# Fitting a minibinder to LysC

The binder covers a long helical stretch of LysC, an Rz1-like lysis system protein from Stenotrophomonas, along with the loop leading into it. This surface mixes hydrophobic side chains with asparagines, glutamines and arginines.

Target sequence: MPRVVYVTVEKPVAPPAALTEQCPISRAQDRTVEKVVSAYNANILSLQQCNKQLGEIRQLGVDQVKR

Starting minibinder, 94 residues: SRELELLRSMSKDEQKKAFDRAMAGTAKPAKEPADYNIELIKILAELSDYKVAKKFIKQMKKELKELKKNVDPDNKKDVEKMEKELDKIMKKLS

Modelled complex:
């Protein structure tokens, strides 16, 4: 009887796109203070979200290395 | 965070591949938002009404300090670069 040794959660492609894809990037639509600040803040939020996900994945890697 | 739970349920080999891809992706994504933000900061320095933006620049610097407390070590240099550009603008305003 063949034994299927696939990841049981294979359907959720690992890693999820949000974890391995590029962080969202916002550009200013106009060269005005309001648009520049808005894009800057949006990029800060993107960086924060990516940092949280990266930290969790890095912790997984550290656990595997650290015995 | 449901996606991270699924990652933890994966085999060791799949987790290692996910880790390697995430490390490559994290260097790219973190750098790109920071690189664009550095460009945006330089544009802000060019804008004739950045005196009006002084309040925003101070708030942006505050938010970077909070981000730096939790930033991944690989991204820390990019956050520090943004802080330096904001400091340059603040000096011009002084």
């Amino acid at each position: 009887m063949p034994r299927v040794v696939y990841v049981t959660v294979e359907k959720p492609v690992a890693p999820p796109a949000a974890l391995t894809e590029q962080c969202p990037i916002s550009r200013a639509q106009d060269r005005t203070v309001e648009k520049v600040v808005s894009a800057y803040n949006a990029n800060i939020l993107s960086l924060q979200q990516c940092n949280k996900q990266l930290g969790e994945i890095r912790q997984l890697g550290v656990d595997q290395v650290k015995r | 965070s449901r996606e991270l739970e699924l990652l933890r349920s994966m085999s060791k080999d799949e987790q290692k591949k996910a880790f390697d891809r995430a490390m490559a992706g994290t260097a790219k994504p973190a750098k790109e938002p920071a690189d664009y933000n550095i460009e945006l900061i330089k544009i802000l320095a060019e804008l004739s009404d950045y005196k009006v933006a002084k309040k925003f620049i101070k708030q942006m610097k505050k938010e970077l300090k909070e981000l730096k407390k939790n930033v991944d070590p690989d991204n820390k240099k990019d956050v520090e670069k943004m802080e330096k550009e904001l400091d340059k603008i603040m000096k011009k305003l002084s």

Nothing here has been measured: all structures and effects on binding are computed predictions. Each step is compared with the reference, the best design so far. Mutations are always in the binder, and target residues are identified as such.

## 1. What does K16F do?

K16F leaves predicted affinity about the same. In helix 2, K16 has no steady contact, and phenylalanine only grazes target V65. The pose shifts, but the ring apparently finds little to rest on.

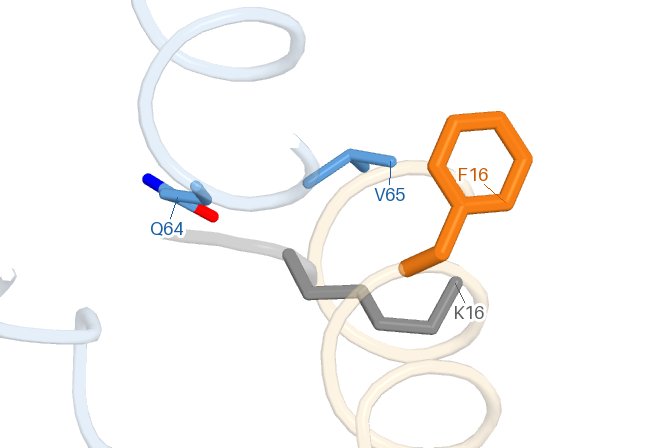
K16F with target Q64 and V65, showing the old side chain in gray, the new in orange and target residues in blue. Only one of the repeated predictions is pictured each time, with dashes for its possible hydrogen bonds; the discussion ignores those that don't recur across predictions.

## 2. How does E3N/L4F/M23Q compare?

E3N/L4F/M23Q roughly ties in silico. Where E3 skims target P16 and A18, N3 packs against and hydrogen-bonds to target E56. However, F4 loses leucine's contact with that glutamate, and Q23 loosens the packing on target R58. Gains and losses may cancel.

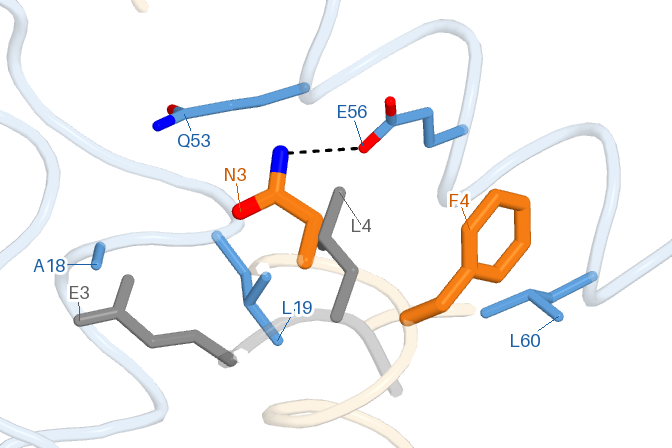
E3N/L4F with target A18, E56 and L60, the old binder overlaid on the new pose.

## 3. What follows from L40K/I41V/L67Y/V71K?

L40K/I41V/L67Y/V71K is expected to hurt. In the reference, L40 lies against target V36, A39 and Y40, I41 against target Y40, and L67 against target L47 and Q48, while V71 grazes target N51. Burying a charge at position 40 is a plausible cost, but the variant cannot be placed reliably, so its contacts are unknown.

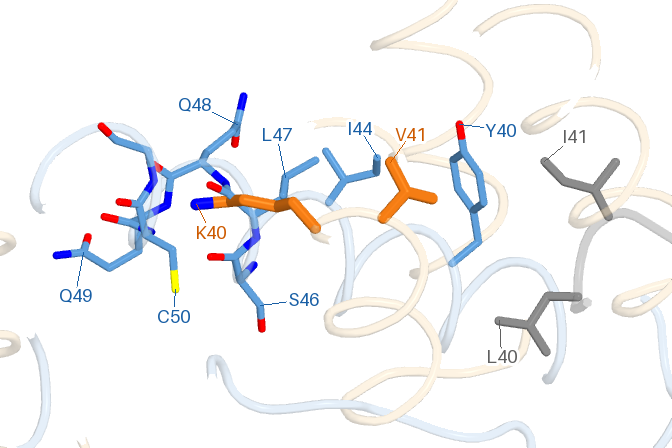
L40K/I41V overlaid on the earlier pose, with target Y40, I44 and L47.

## 4. What does E63M change?

E63M is a far better predicted binder and becomes the reference. In helix 3, glutamate scarcely reaches target N41, whereas methionine packs against target L47 and Q48. Binder A34 also gains contact with target L47. A flexible, nonpolar chain probably covers this leucine better than a carboxylate, which is costly to remove from water.

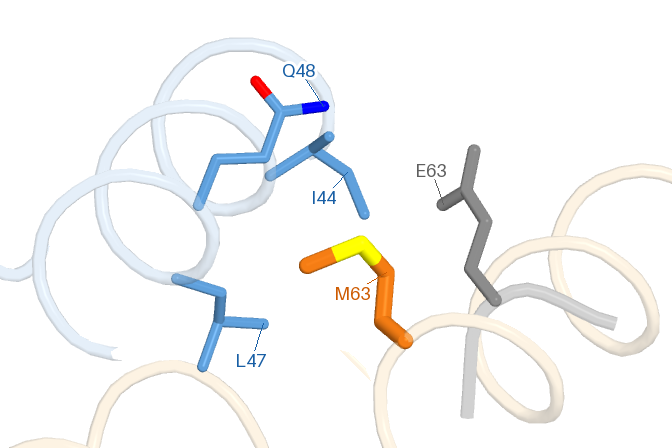
E63M with target I44, L47 and Q48, the old binder overlaid on the new pose.

## 5. How does R21K/P33I/L67M fare?

With R21K/P33I/L67M, predicted affinity rises, and all three carry forward. M67 settles against target I44, L47 and Q48, where leucine only brushes target N51. I33 keeps proline's partners, target C23, I25, N43 and L47. K21 gives up arginine's contacts with target V13 and P15, and binder A34 leaves target L47. No single mutation can take the credit.

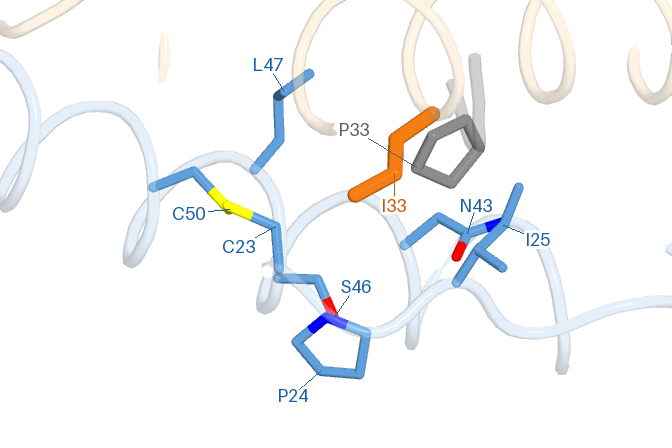
P33I with target C23, I25, N43 and L47, the old binder overlaid on the new pose.

## 6. What happens with L47I?

L47I underperforms in silico. Both side chains meet target T32 and V33. Elsewhere, binder L44 loses target V36 and binder F19 gains target Q64. Isoleucine branches closer to the backbone and may disturb neighboring packing, though the contacts give no clear explanation.

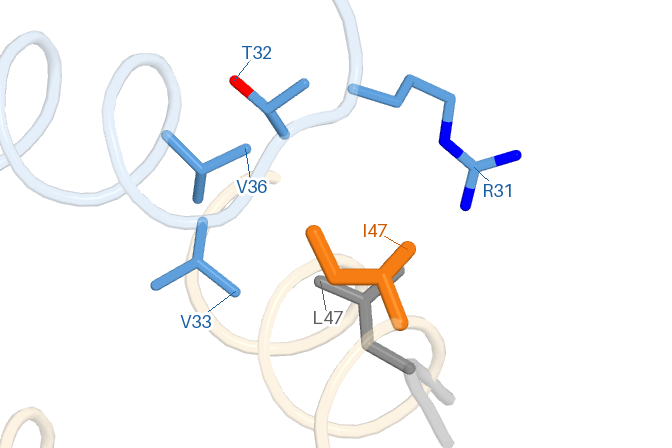
L47I with target T32, V33 and V36, the old binder overlaid on the new pose.

## 7. What does Y36D do?

Y36D is expected to make little difference. Tyrosine rests on target I25 and R27 and hydrogen-bonds to the backbone of target A28. Aspartate keeps target I25, forms a salt bridge with target R27 and hydrogen-bonds to target N43. These polar interactions may compensate for the missing ring.

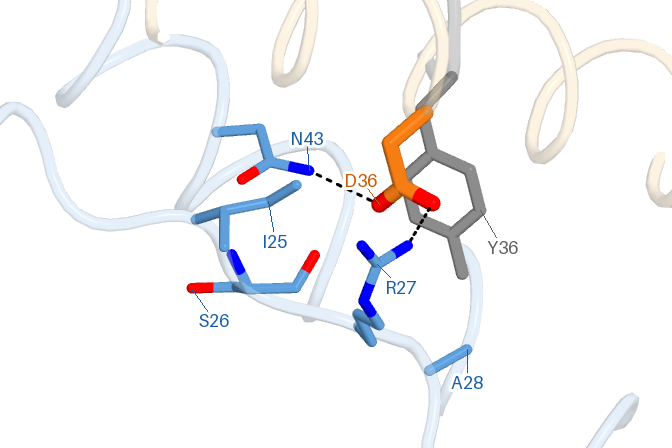
Y36D with target I25, R27, A28 and N43.

## 8. How does L47K/M67L/V71G compare?

L47K/M67L/V71G is a comparable predicted binder. Position 47 trades target T32 and V33 for packing and a backbone hydrogen bond at target R31, which may suit lysine's long chain and polar tip. L67 loses methionine's packing, and position 71 stays peripheral. Binder A27 and I43 gain target L54 and V36, respectively.

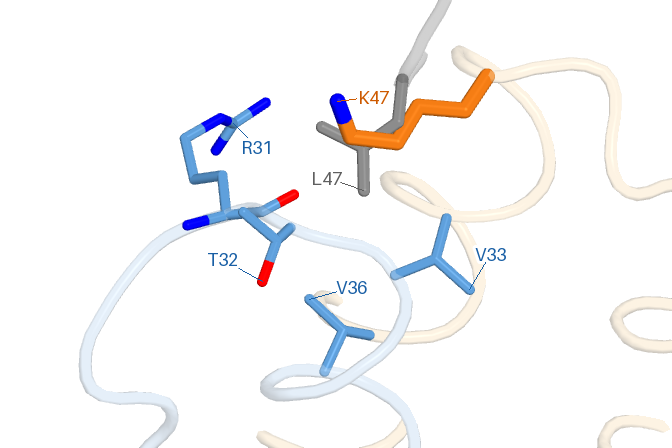
L47K with target R31, T32 and V33.

## 9. What follows from E3M/R8D/E32V/I33F?

Predicted affinity falls with E3M/R8D/E32V/I33F. Yet M3 adds target L60, D8 forms a salt bridge with target R67, and V32 closes on target I25. F33 loses target N43 while spreading onto target P24, S46 and C50. The ring may be too bulky between the target's loop and helix, but its effect is not isolated.

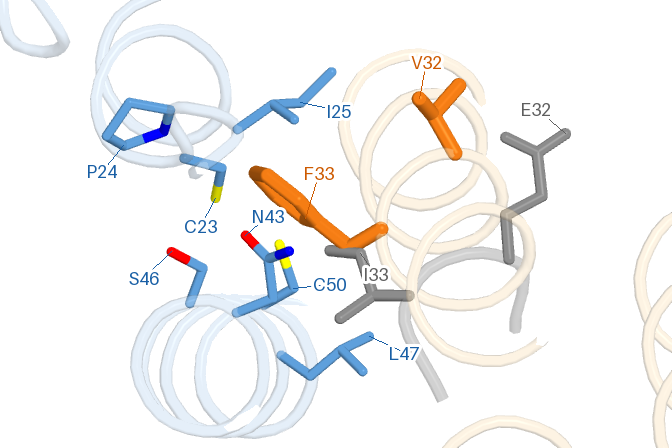
E32V/I33F with target C23, I25, S46 and C50.

## 10. What does M67L change?

M67L performs about like the reference in silico. Packing against target I44, L47 and Q48 gives way to a backbone hydrogen bond with target N51. Methionine thus seems dispensable here, suggesting that the gain in step 5 owes something to the other mutations.

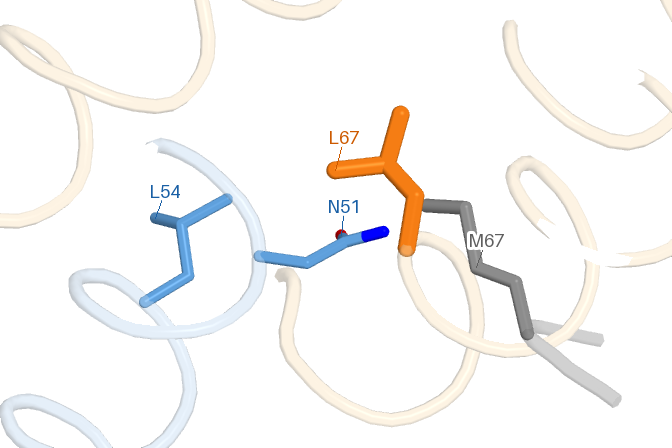
M67L with target N51 and L54, the old binder overlaid on the new pose.

## 11. How does L6E/A18V/P29K/M60L fare?

L6E/A18V/P29K/M60L outperforms in silico and becomes the reference. Positions 6 and 18 have no steady contact before or after, and K29 keeps proline's contact with target C23. L60 gives up methionine's hold on target V37 and Y40, only skimming the helix. Binder F19 gains target Q64 and binder A34 regains target L47. The binder may sit better overall, since the mutated residues' own contacts do not explain the gain.

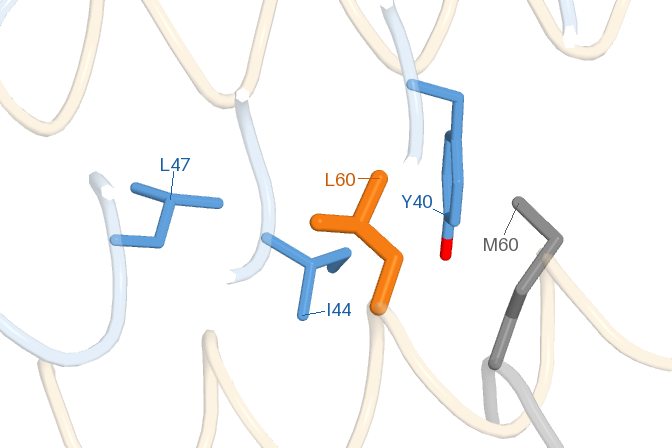
M60L with target Y40, I44 and L47, the old binder overlaid on the new pose.

## 12. What happens with I33V?

Predicted affinity holds steady with I33V, so the reference keeps isoleucine. Valine reaches the same target residues, C23, I25, N43 and L47. A compact, branched hydrophobic side chain appears sufficient, even one carbon smaller.

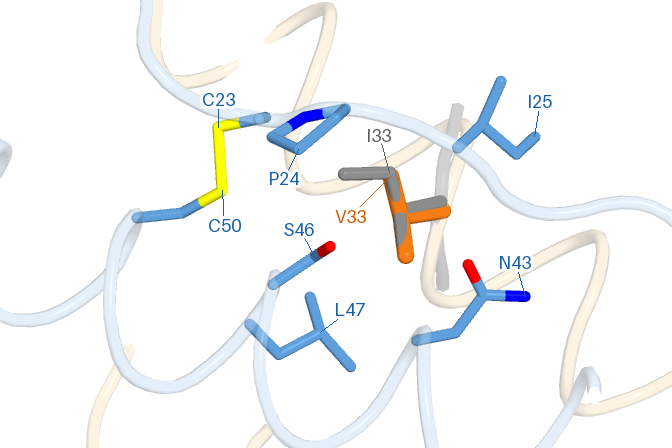
I33V with target C23, I25, N43 and L47.

## 13. How does K21R/I33P/L60M/M63E compare?

K21R/I33P/L60M/M63E, which restores four starting residues, is a far poorer predicted binder. E63 loses target L47, Q48 and N51, while P33 loses target I25 and L47 and picks up target S46. The salt bridge from binder E46 to target R31 also disappears. R21 bonding to the backbone of target V13 and M60 resting on target Y40 evidently cannot compensate. Step 4 makes position 63 a likely contributor.

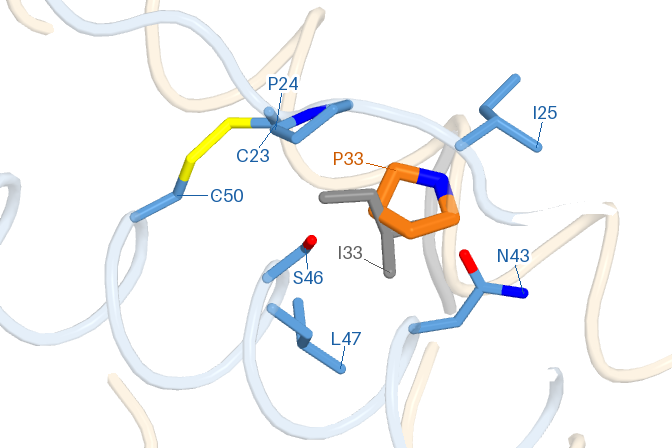
I33P with target C23, I25, S46 and L47.

## 14. What does F56M do?

F56M is expected to be roughly neutral and is not kept. Methionine preserves the packing on target V37 and Y40 and the backbone hydrogen bond to that tyrosine, while binder L44 gains target V37. Hydrophobic bulk seems to matter more here than aromaticity.

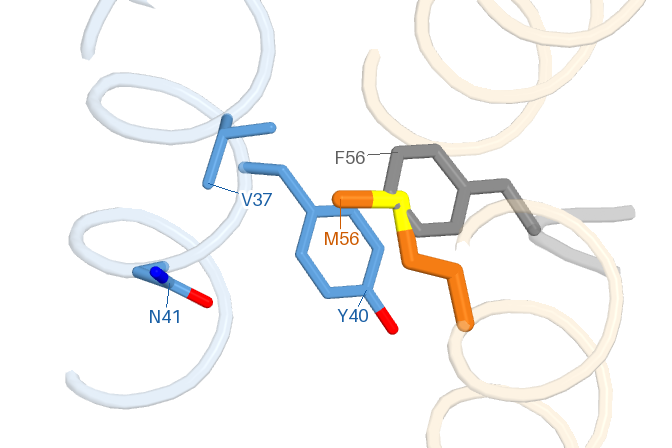
F56M with target V37, Y40 and N41.

## 15. What follows from I41V/F56D/L60I?

I41V/F56D/L60I is expected to hurt. V41 retains target Y40, and I60 moves onto target Y40 and N41. D56 keeps target V37 but loses the tyrosine, and binder Q59 loses target Y40 and I44. A short, charged side chain probably suits this nonpolar patch poorly, although the other mutations may contribute.

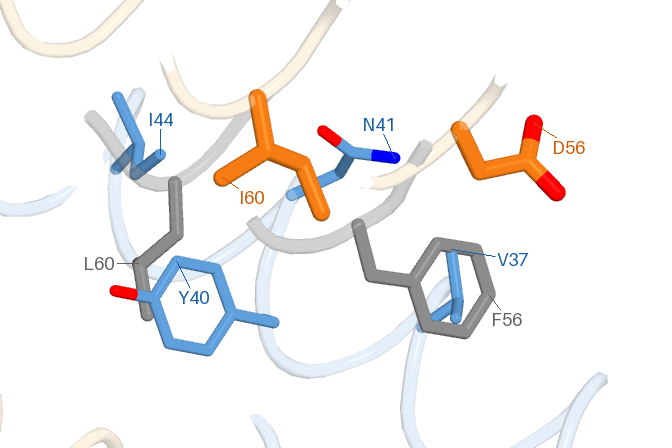
F56D/L60I with target V37, Y40 and N41, the old binder overlaid on the new pose.

## 16. How does V18L/F19K/I33K/Q59T fare?

V18L/F19K/I33K/Q59T underperforms in silico. Position 18 stays out of contact, K19 shifts from target L60 and Q64 toward target I57 and R58, and T59 loses the hydrogen bond to target Y40. K33 leaves target N43 and bonds to the backbone of target C23 and P24. Those bonds may not repay the cost of placing lysines on largely hydrophobic patches.

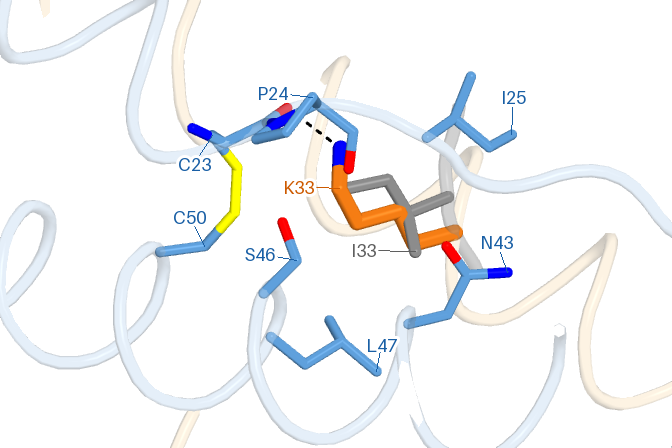
I33K with target C23, P24, I25 and L47.

## The resulting design

The best design comes from step 11 and is a far better predicted binder than the start, with a confidently modelled interface. It carries L6E/A18V/R21K/P29K/P33I/M60L/E63M/L67M.

Final sequence: SRELEELRSMSKDEQKKVFDKAMAGTAKKAKEIADYNIELIKILAELSDYKVAKKFIKQLKKMLKEMKKNVDPDNKKDVEKMEKELDKIMKKLS

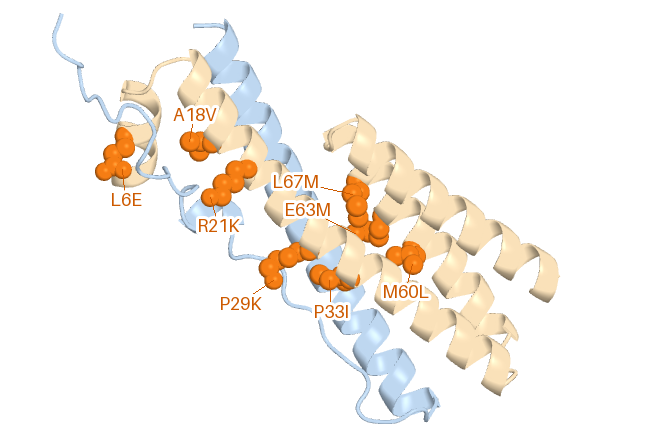
The final complex, with the target pale blue, the binder pale orange and side chains that differ from the start as orange spheres.

## What this target wants

The predictions favor hydrophobic coverage of the target helix by binder helices 2 and 3. The clearest preference is methionine over glutamate at position 63, against target L47 and Q48. Position 33 suits isoleucine or valine, and position 56 suits phenylalanine or methionine against target V37 and Y40. Binder L40, I41 and L44 cover the target from V33 to Y40, while binder F19 and M23 cover the helix's far end.

Polar partners complete the modelled interface: binder N37 with target Y40 and N43, binder Q59 with target Y40, and binder E46 with target R31. Position 36 accepts tyrosine or aspartate, and position 67 methionine or leucine.

The predictions disfavor isoleucine at binder position 47. Less certainly, because these mutations come in groups, they argue against charges at 19, 33, 40 and 56, and against phenylalanine or proline at 33.